# Side-chain recognition between a minibinder and ribosome-binding factor A

The target is bacterial ribosome-binding factor A: MHGRRIDRIEEQLRIELSEVIEREIQDPRIGLVTVTRVKVSPDLRHARVFVTVLGGEDQRKKTIEGLRSAASYIRRCVSQRLQHLKRMPELTFGYDESVEKGIRIEELLDQIKSNDDS

The starting minibinder is: DIERIFREHRAAYGESREAAMAFLLRNAQNRDFAPAFRRAVMELIRRGLPVTDDNVFDYMLVAFGEMYEESQQ

Computed backbone of the complex, before any changes:
Amino acid sequence: MHGRRIDRIEEQLRIELSEVIEREIQDPRIGLVTVTRVKVSPDLRHARVFVTVLGGEDQRKKTIEGLRSAASYIRRCVSQRLQHLKRMPELTFGYDESVEKGIRIEELLDQIKSNDDS
Amino acid sequence: DIERIFREHRAAYGESREAAMAFLLRNAQNRDFAPAFRRAVMELIRRGLPVTDDNVFDYMLVAFGEMYEESQQ
């Protein structure tokens, strides 16, 4: 088995995690969230699930807390969808800061421009 | 109901960008908005644009329109 198999498992997980989170989770802490990346460990025991969330820091924290609280349930739901996997990896959830790198720079520049104009 | 959501978001946008953003953020817990949010985020990533609330706002209007058109088939 090569890195191509891990890449396909990561892609399959991203798709199925998105479906489960959108359709099967009723936790009020979870706001609008999208899975952007999944990284699976080489031994296939762990999967890091990266997400982005609409709203500010408070909404982000609540959403991550809700996802972490539901991790075992989410894992079971995805396992049923991906029955060809002998072992479903354990899920950890984190915010995808990489998609926001330009966001923070732009926000800082906008704030500097606004303050200078005032 | 995608048709109602699309009409409400479009109407808020017609009043002001701030009104449309407030509508979206006030509905940040509404799971009916989740597919549109996913479409907006994935399109931004595909285009290499920063995933910001402002960029998501613009792309969610497009996503709602697409979903509405699909619902009419």

All structures and effects described here are predictions from a model, and none has been checked by experiment.

## Helix 3 and its flanking loops

Step 1. At a quick pass, R31F seems to hurt predicted binding. Binder Arg31, early in helix 3, forms a hydrogen bond to the backbone of target Ile21. A phenyl ring cannot donate such a bond, which may explain why the variant has no reliable placement on the target. The starting design remains the baseline, the best design so far.

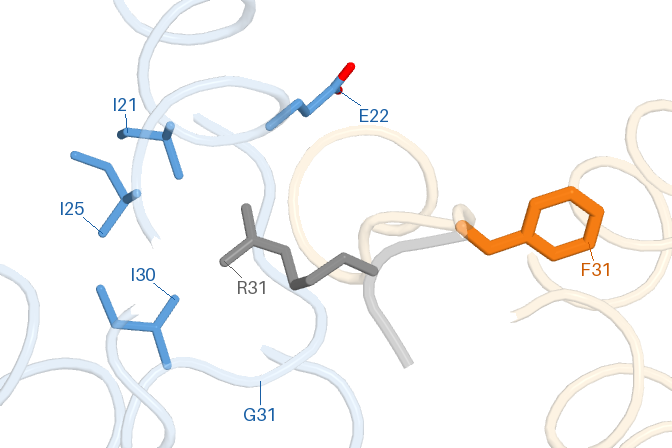
R31F overlaid on the baseline pose, with the old side chain in gray, the new one in orange, and target residues including Ile21, Glu22 and Ile25 in blue. The close-ups each come from a single predicted structure, whose polar contacts are dashed; the text follows the consensus of the predictions, so the two can differ.

Step 2. Think of Q29D+F37S as a predicted downgrade to binding. Binder Gln29, in a loop, hydrogen-bonds to target Gln59, while Phe37 in helix 3 covers target Leu32 to Thr34 and Thr52 to Leu54. Serine is too small to cover that largely nonpolar patch, and aspartate is shorter than glutamine and lacks its donor group. The variant's pose is uncertain, and either change could be responsible.

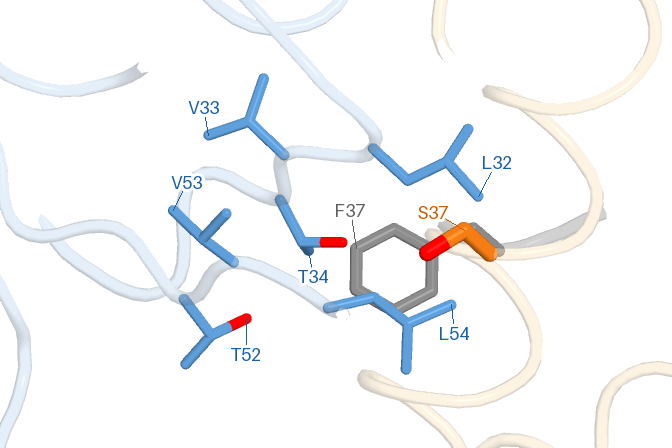
F37S beside target Leu32 to Thr34 and Thr52 to Leu54.

Step 3. Given N27R+V51E, the model would expect greatly diminished binding. Binder Asn27, in helix 2, only grazes target Leu32, but loop residue Val51 both rests against target Val99 and shares a backbone hydrogen bond with it. No dependable complex emerges. Burying a carboxylate against valine is a plausible cost, although the new arginine may contribute.

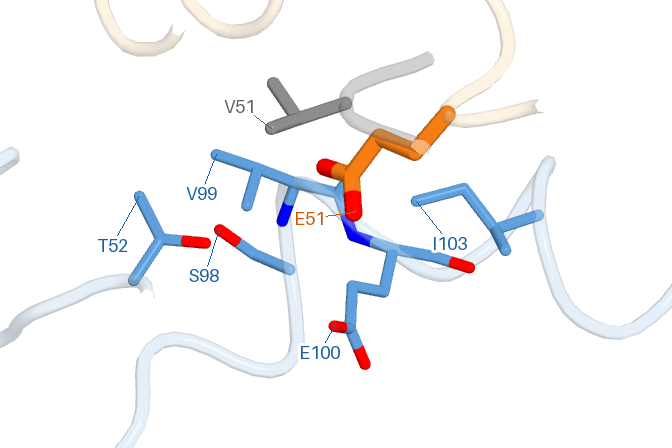
V51E overlaid on the baseline pose near target Thr52, Val99, Glu100 and Ile103.

Step 4. On a first look, N27F+T52W seems to hurt modelled binding badly. Binder Asn27 is marginal to the interface, and the binder's loop residue Thr52 has no consistent target partner. The variant with two added aromatic rings cannot be placed with confidence, and the old contacts do not explain so large a loss.

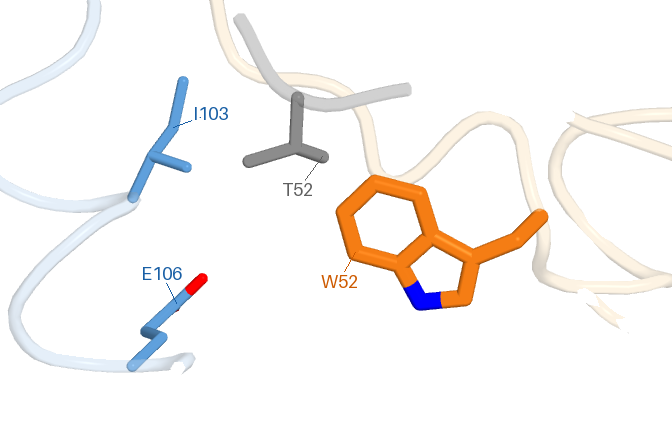
T52W overlaid on the baseline pose near target Ile103 and Glu106.

Step 5. Think of Q29R+V51E as a major downgrade to predicted binding. It alters the binder's partners for target Gln59 and Val99 and leaves the binding geometry unresolved. Two large losses now share V51E, which casts suspicion on a charge at binder position 51, though neither step isolates it.

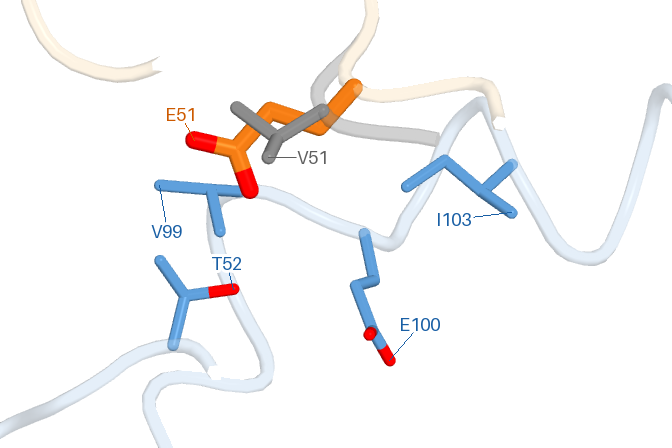
V51E superimposed on the baseline pose beside target Thr52, Val99, Glu100 and Ile103.

Step 6. Given A34R, the model would expect improved binding. Binder Ala34, in helix 3, simply lies against target Glu22. Arginine keeps that contact and hydrogen-bonds to the backbone of target Ile21, Ile25, Ile30 and Gly31. Carbonyls at the end of a helix and in the following loop often lack partners, so a long side chain with several donors probably suits this site.

Elsewhere, binder Arg31, Pro35 and Val56 gain contacts with target Gln26, Glu22 and Leu54 respectively, while binder Phe33 loses its packing against target Leu32. A34R enters the baseline.

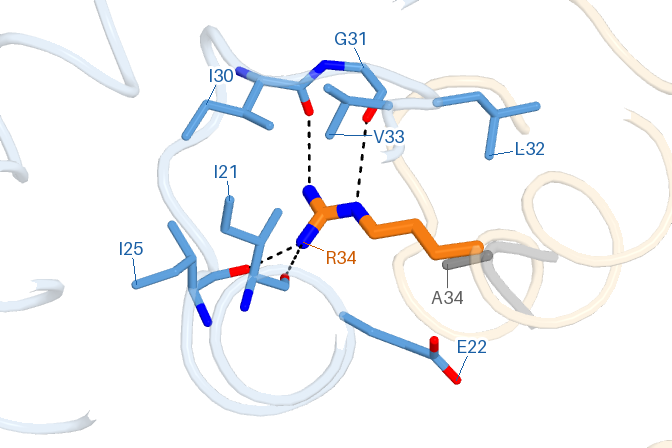
A34R among target Ile21, Glu22, Ile25, Ile30 and Gly31.

## Helix 4 and the contacts with the target backbone

Step 7. At a quick pass, D53Y seems to hurt predicted binding severely. Binder Asp53, in helix 4, sits against target Leu54 and hydrogen-bonds to the backbone of Gly55. A short carboxylate is well suited to accepting a bond from a loop's backbone amide. Tyrosine probably cannot reproduce that geometry, and the model finds no convincing arrangement for the variant.

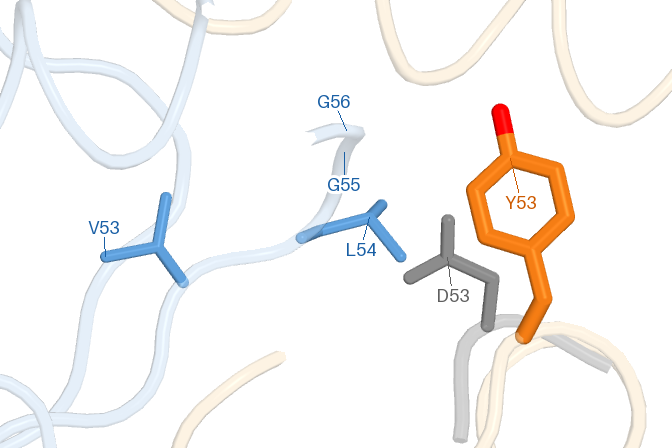
D53Y beside target Val53, Leu54, Gly55 and Gly56.

Step 8. Think of D53A as a steep downgrade to modelled binding. Alanine removes the carboxylate that engages target Gly55 without adding bulk, and the pose again becomes uncertain. Since a small and a large replacement both fare badly, loss of the aspartate's own interactions is a better explanation than crowding alone.

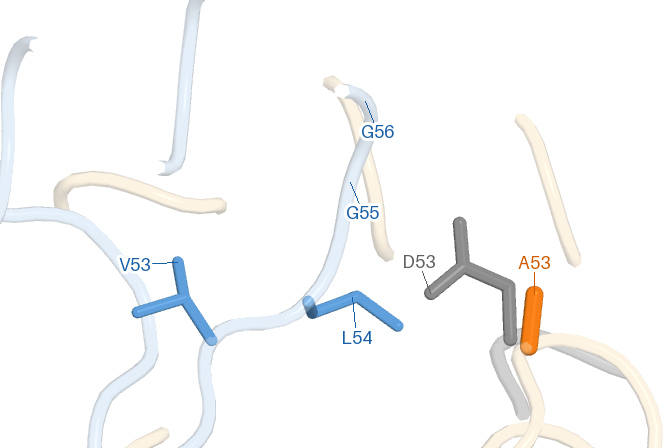
D53A overlaid on the baseline pose beside target Val53 to Gly56.

Step 9. Given R31D+I45Y, the model would expect sharply diminished binding. In this baseline, binder Arg31 bonds to the backbone of target Arg23 and touches Gln26. Binder Ile45, at the far end of helix 3, meets target Thr36 and Val99. Aspartate replaces a donor with a negative charge near acidic target residues, and tyrosine may be too large for the isoleucine's site. Without a trustworthy pose or single changes, these effects cannot be separated.

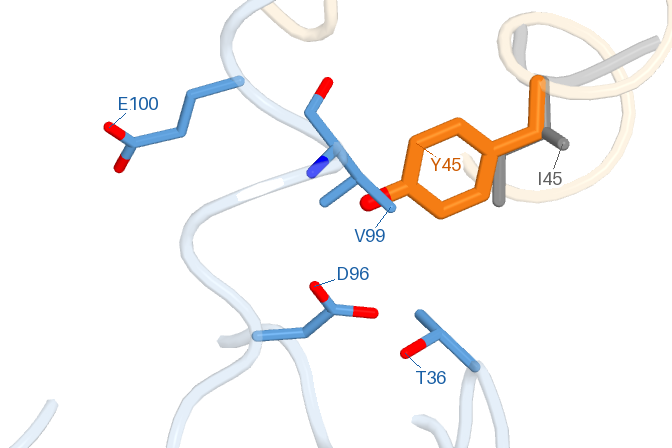
I45Y overlaid on the baseline pose near target Thr36, Asp96, Val99 and Glu100.

Step 10. On a first look, R34M+D53N seems to hurt computed binding greatly. Methionine keeps much of the length of binder Arg34 but cannot make its hydrogen bonds to the target backbone. Asparagine keeps the shape of binder Asp53, beside target Gly55, but loses the charge. The complex is poorly defined, suggesting that similar size is insufficient at one or both positions.

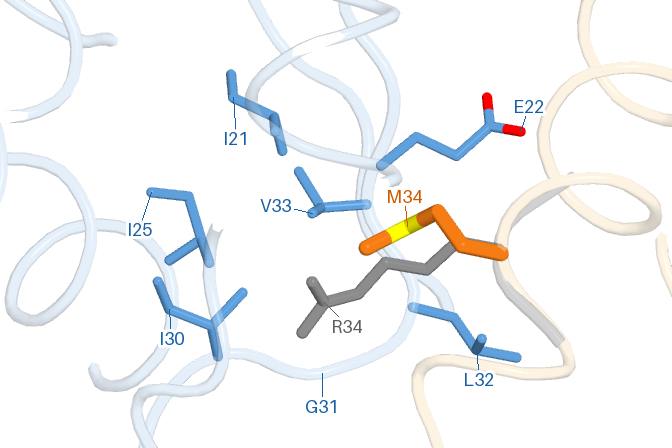
R34M overlaid on the baseline pose among target Ile21, Glu22, Ile25, Ile30 and Gly31.

## The face of helix 3 and the loop that follows

Step 11. Think of L49S as a predicted upgrade to binding. Binder Leu49, in the loop, only brushes target Val99 and Gly102, and serine likewise only brushes Val99. Farther away, binder Arg38 gains packing against target Glu22. A small polar residue may suit this loop better, but the local contacts do not account for the gain. L49S is carried forward.

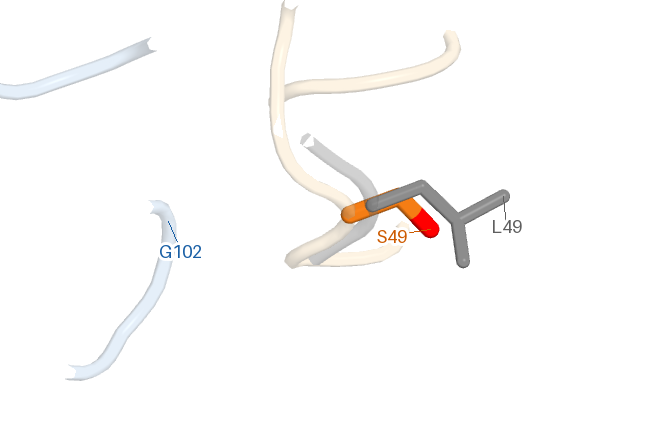
L49S near target Gly102.

Step 12. Given P35R+F37H, the model would expect greatly improved binding. Binder Arg35 retains the proline's contact with target Glu22 and adds a salt bridge to it. Removing proline may also steady helix 3. Binder His37 still covers target Leu32, Val33, Thr34 and Thr52, giving up Val53 and Leu54 while gaining a hydrogen bond to Thr34. A polar ring appears well matched to a surface that mixes aliphatic and hydroxyl groups.

The neighboring arginines rearrange too. Binder Arg38 trades packing on target Glu22 for contact with Ser18 and a salt bridge to Glu19, binder Arg31 meets target Glu22, and binder Arg34 loses its bonds to target Ile30 and Gly31. Both changes join the baseline, and neither can be credited alone.

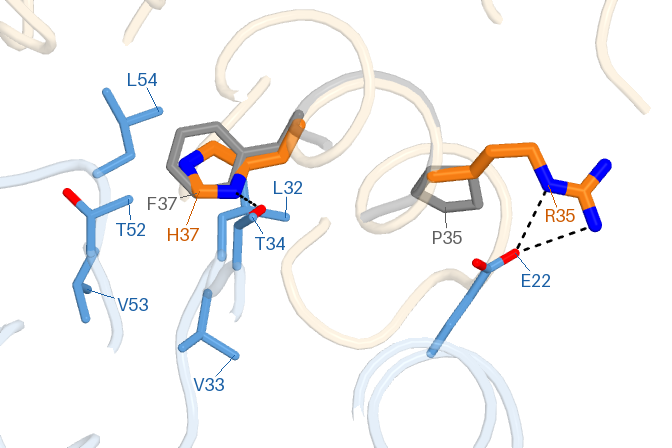
P35R+F37H with target Glu22, Leu32 to Thr34 and Thr52 to Leu54.

Step 13. At a quick pass, R34I+V51F seems to hurt predicted binding badly. Binder Ile34 still touches target Glu22 but lacks the arginine's bonds to the Ile21 and Ile25 backbone. Binder Phe51 still lies against target Thr52 and Val99, but the backbone bond to Val99 disappears, perhaps because the ring displaces the loop. The salt bridge from binder Arg38 to target Glu19 also goes. The surviving packing apparently cannot make up for the lost polar contacts.

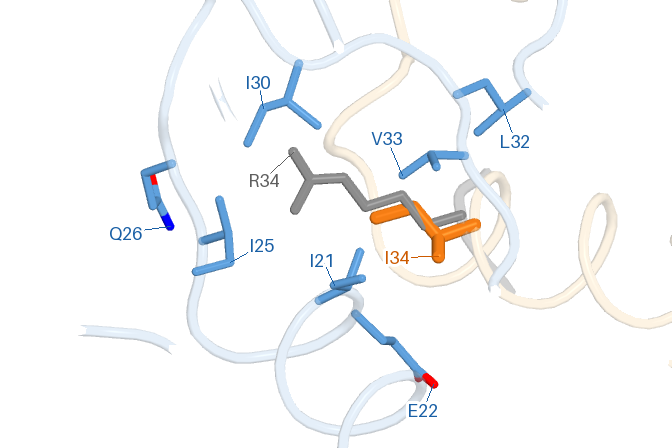
R34I among target Ile21, Glu22, Ile25, Gln26 and Ile30.

Step 14. Think of V41A+P50G as a large downgrade to expected binding. Binder Val41, in helix 3, rests on target Thr34 and Thr52, and binder Pro50 touches target Gly102 from the loop. Alanine would fill less space over the target's strands, while glycine could loosen the loop that presents binder Val51. Either might explain why the model settles on no clear pose.

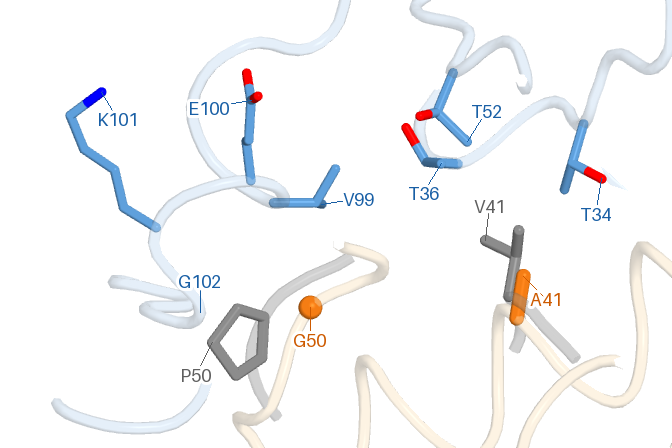
V41A+P50G overlaid on the baseline pose near target Thr34, Thr52, Val99 and Gly102.

## Helix 2 and the surface around target Leu32 and Leu54

Step 15. Given L25Q+V41G, the model would expect much diminished binding. Binder Leu25, in helix 2, packs against target Leu54, whereas glutamine only skims that loop and Gln59. Binder Gly41 loses target Thr52 and scarcely reaches Thr34. The binder's arginines also shift around target Glu22, with Arg31 and Arg34 losing packing, Arg38 gaining it, and Arg34 adding a backbone bond. Together with step 14, this suggests that position 41 needs some bulk, and glycine may also weaken the helix.

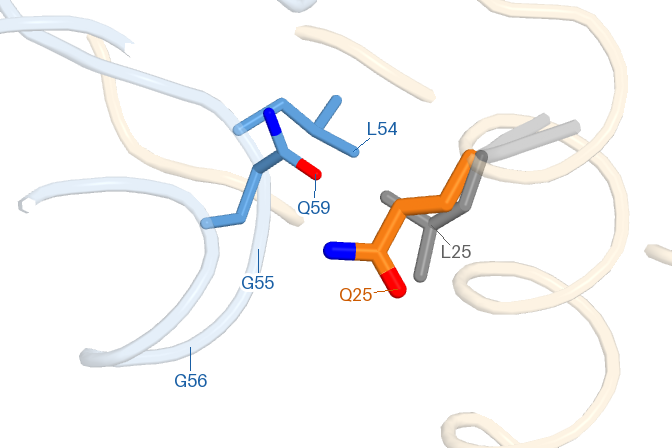
L25Q near target Leu54, Gly55, Gly56 and Gln59.

Step 16. On a first look, F33A+F57I seems to help predicted binding. Binder position 33, in helix 3, makes only glancing contact with target Leu32 before and after. Position 57, in helix 4, has no consistent target contact as either residue. The interface therefore offers no explanation, and the benefit may lie in how the binder's own helices fit together. Both changes enter the baseline.

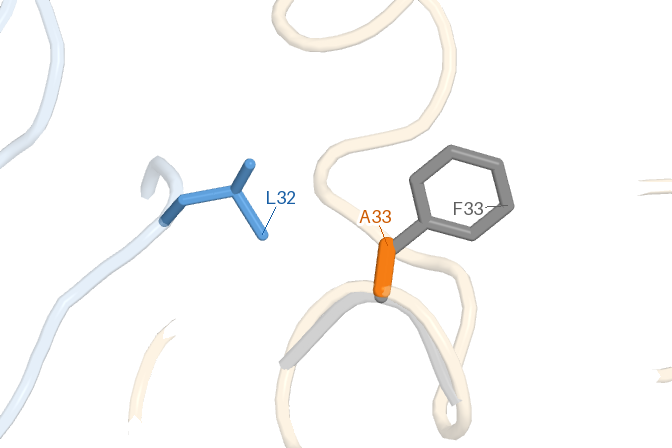
F33A beside target Leu32.

Step 17. Think of L25Q+A33V as a roughly neutral change for predicted binding. Binder Leu25, which in this baseline lies against target Gln59, gives way to a glutamine that hydrogen-bonds to the backbone of target Leu54. Binder Val33 gains packing against target Leu32 as binder Met60 loses it. These exchanges may cancel, and the baseline is kept. Because L25Q is tolerated here, V41G is the likelier cause of the loss in step 15, although the backgrounds differ.

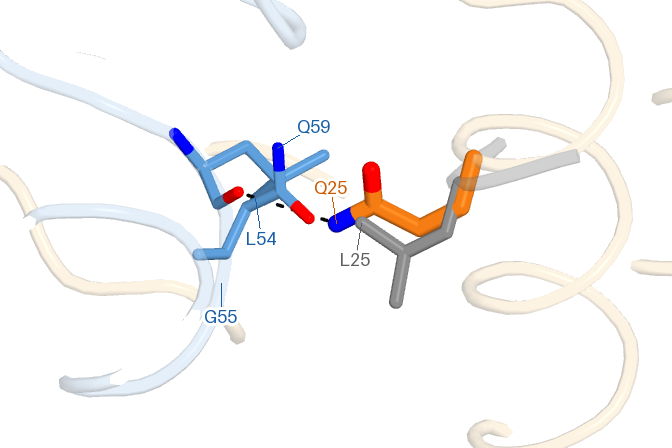
L25Q beside target Leu54, Gly55 and Gln59.

## The interface as a whole

The best design in the series carries A34R+L49S+P35R+F37H+F33A+F57I and is predicted to bind far better than the start, with a confidently modelled interface.

Its sequence is: DIERIFREHRAAYGESREAAMAFLLRNAQNRDARRAHRRAVMELIRRGSPVTDDNVIDYMLVAFGEMYEESQQ

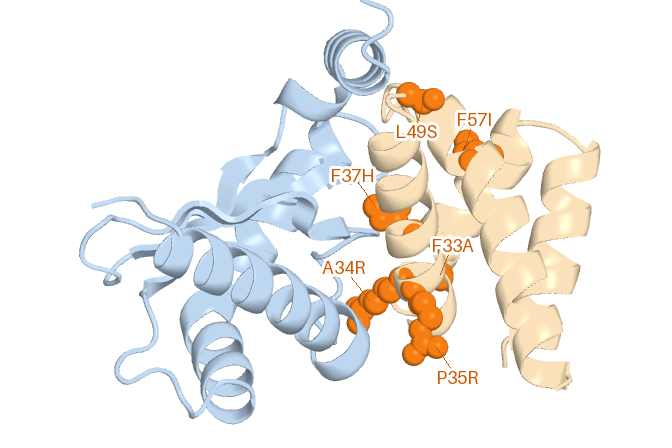
The whole final complex, with the target in pale blue, the binder in pale orange, and side chains that differ from the start as orange spheres.

The predictions favor a binder whose helix 3 presents arginines to the target's acidic helix and the loop after it. Binder Arg34 has the most direct support, as a long donor reaching the backbone of target Ile21, Glu22 and Ile25. Arginine is also preferred to phenylalanine at binder position 31. Binder Arg38 forms salt bridges with target Glu19 and Glu22, while Arg35 lies against Glu22. Binder Arg31 and Arg35 both sit near target Arg23, so more positive charge there may not help.

Over the target's strands, the predictions favor a ring at binder position 37, with histidine offering both packing and a hydrogen bond to target Thr34. They also favor keeping the branched aliphatic residues Val41, Ile45 and Val51 of the binder, the last with its backbone bonded to target Val99, although this evidence comes from paired changes. Binder position 53 favors aspartate against target Gly55, while binder Met21, Leu24 and Val56 supply nonpolar cover for target Leu54.

The changes to avoid, on these predictions, are those that remove hydrogen bonds to the target backbone, shrink binder position 41, reduce position 37 to a small side chain, or put a negative charge or large ring at position 51. Added aromatic bulk at the rim is disfavored for the pair at binder positions 27 and 52, and the best design has smaller side chains than the start at the peripheral positions 33, 49 and 57.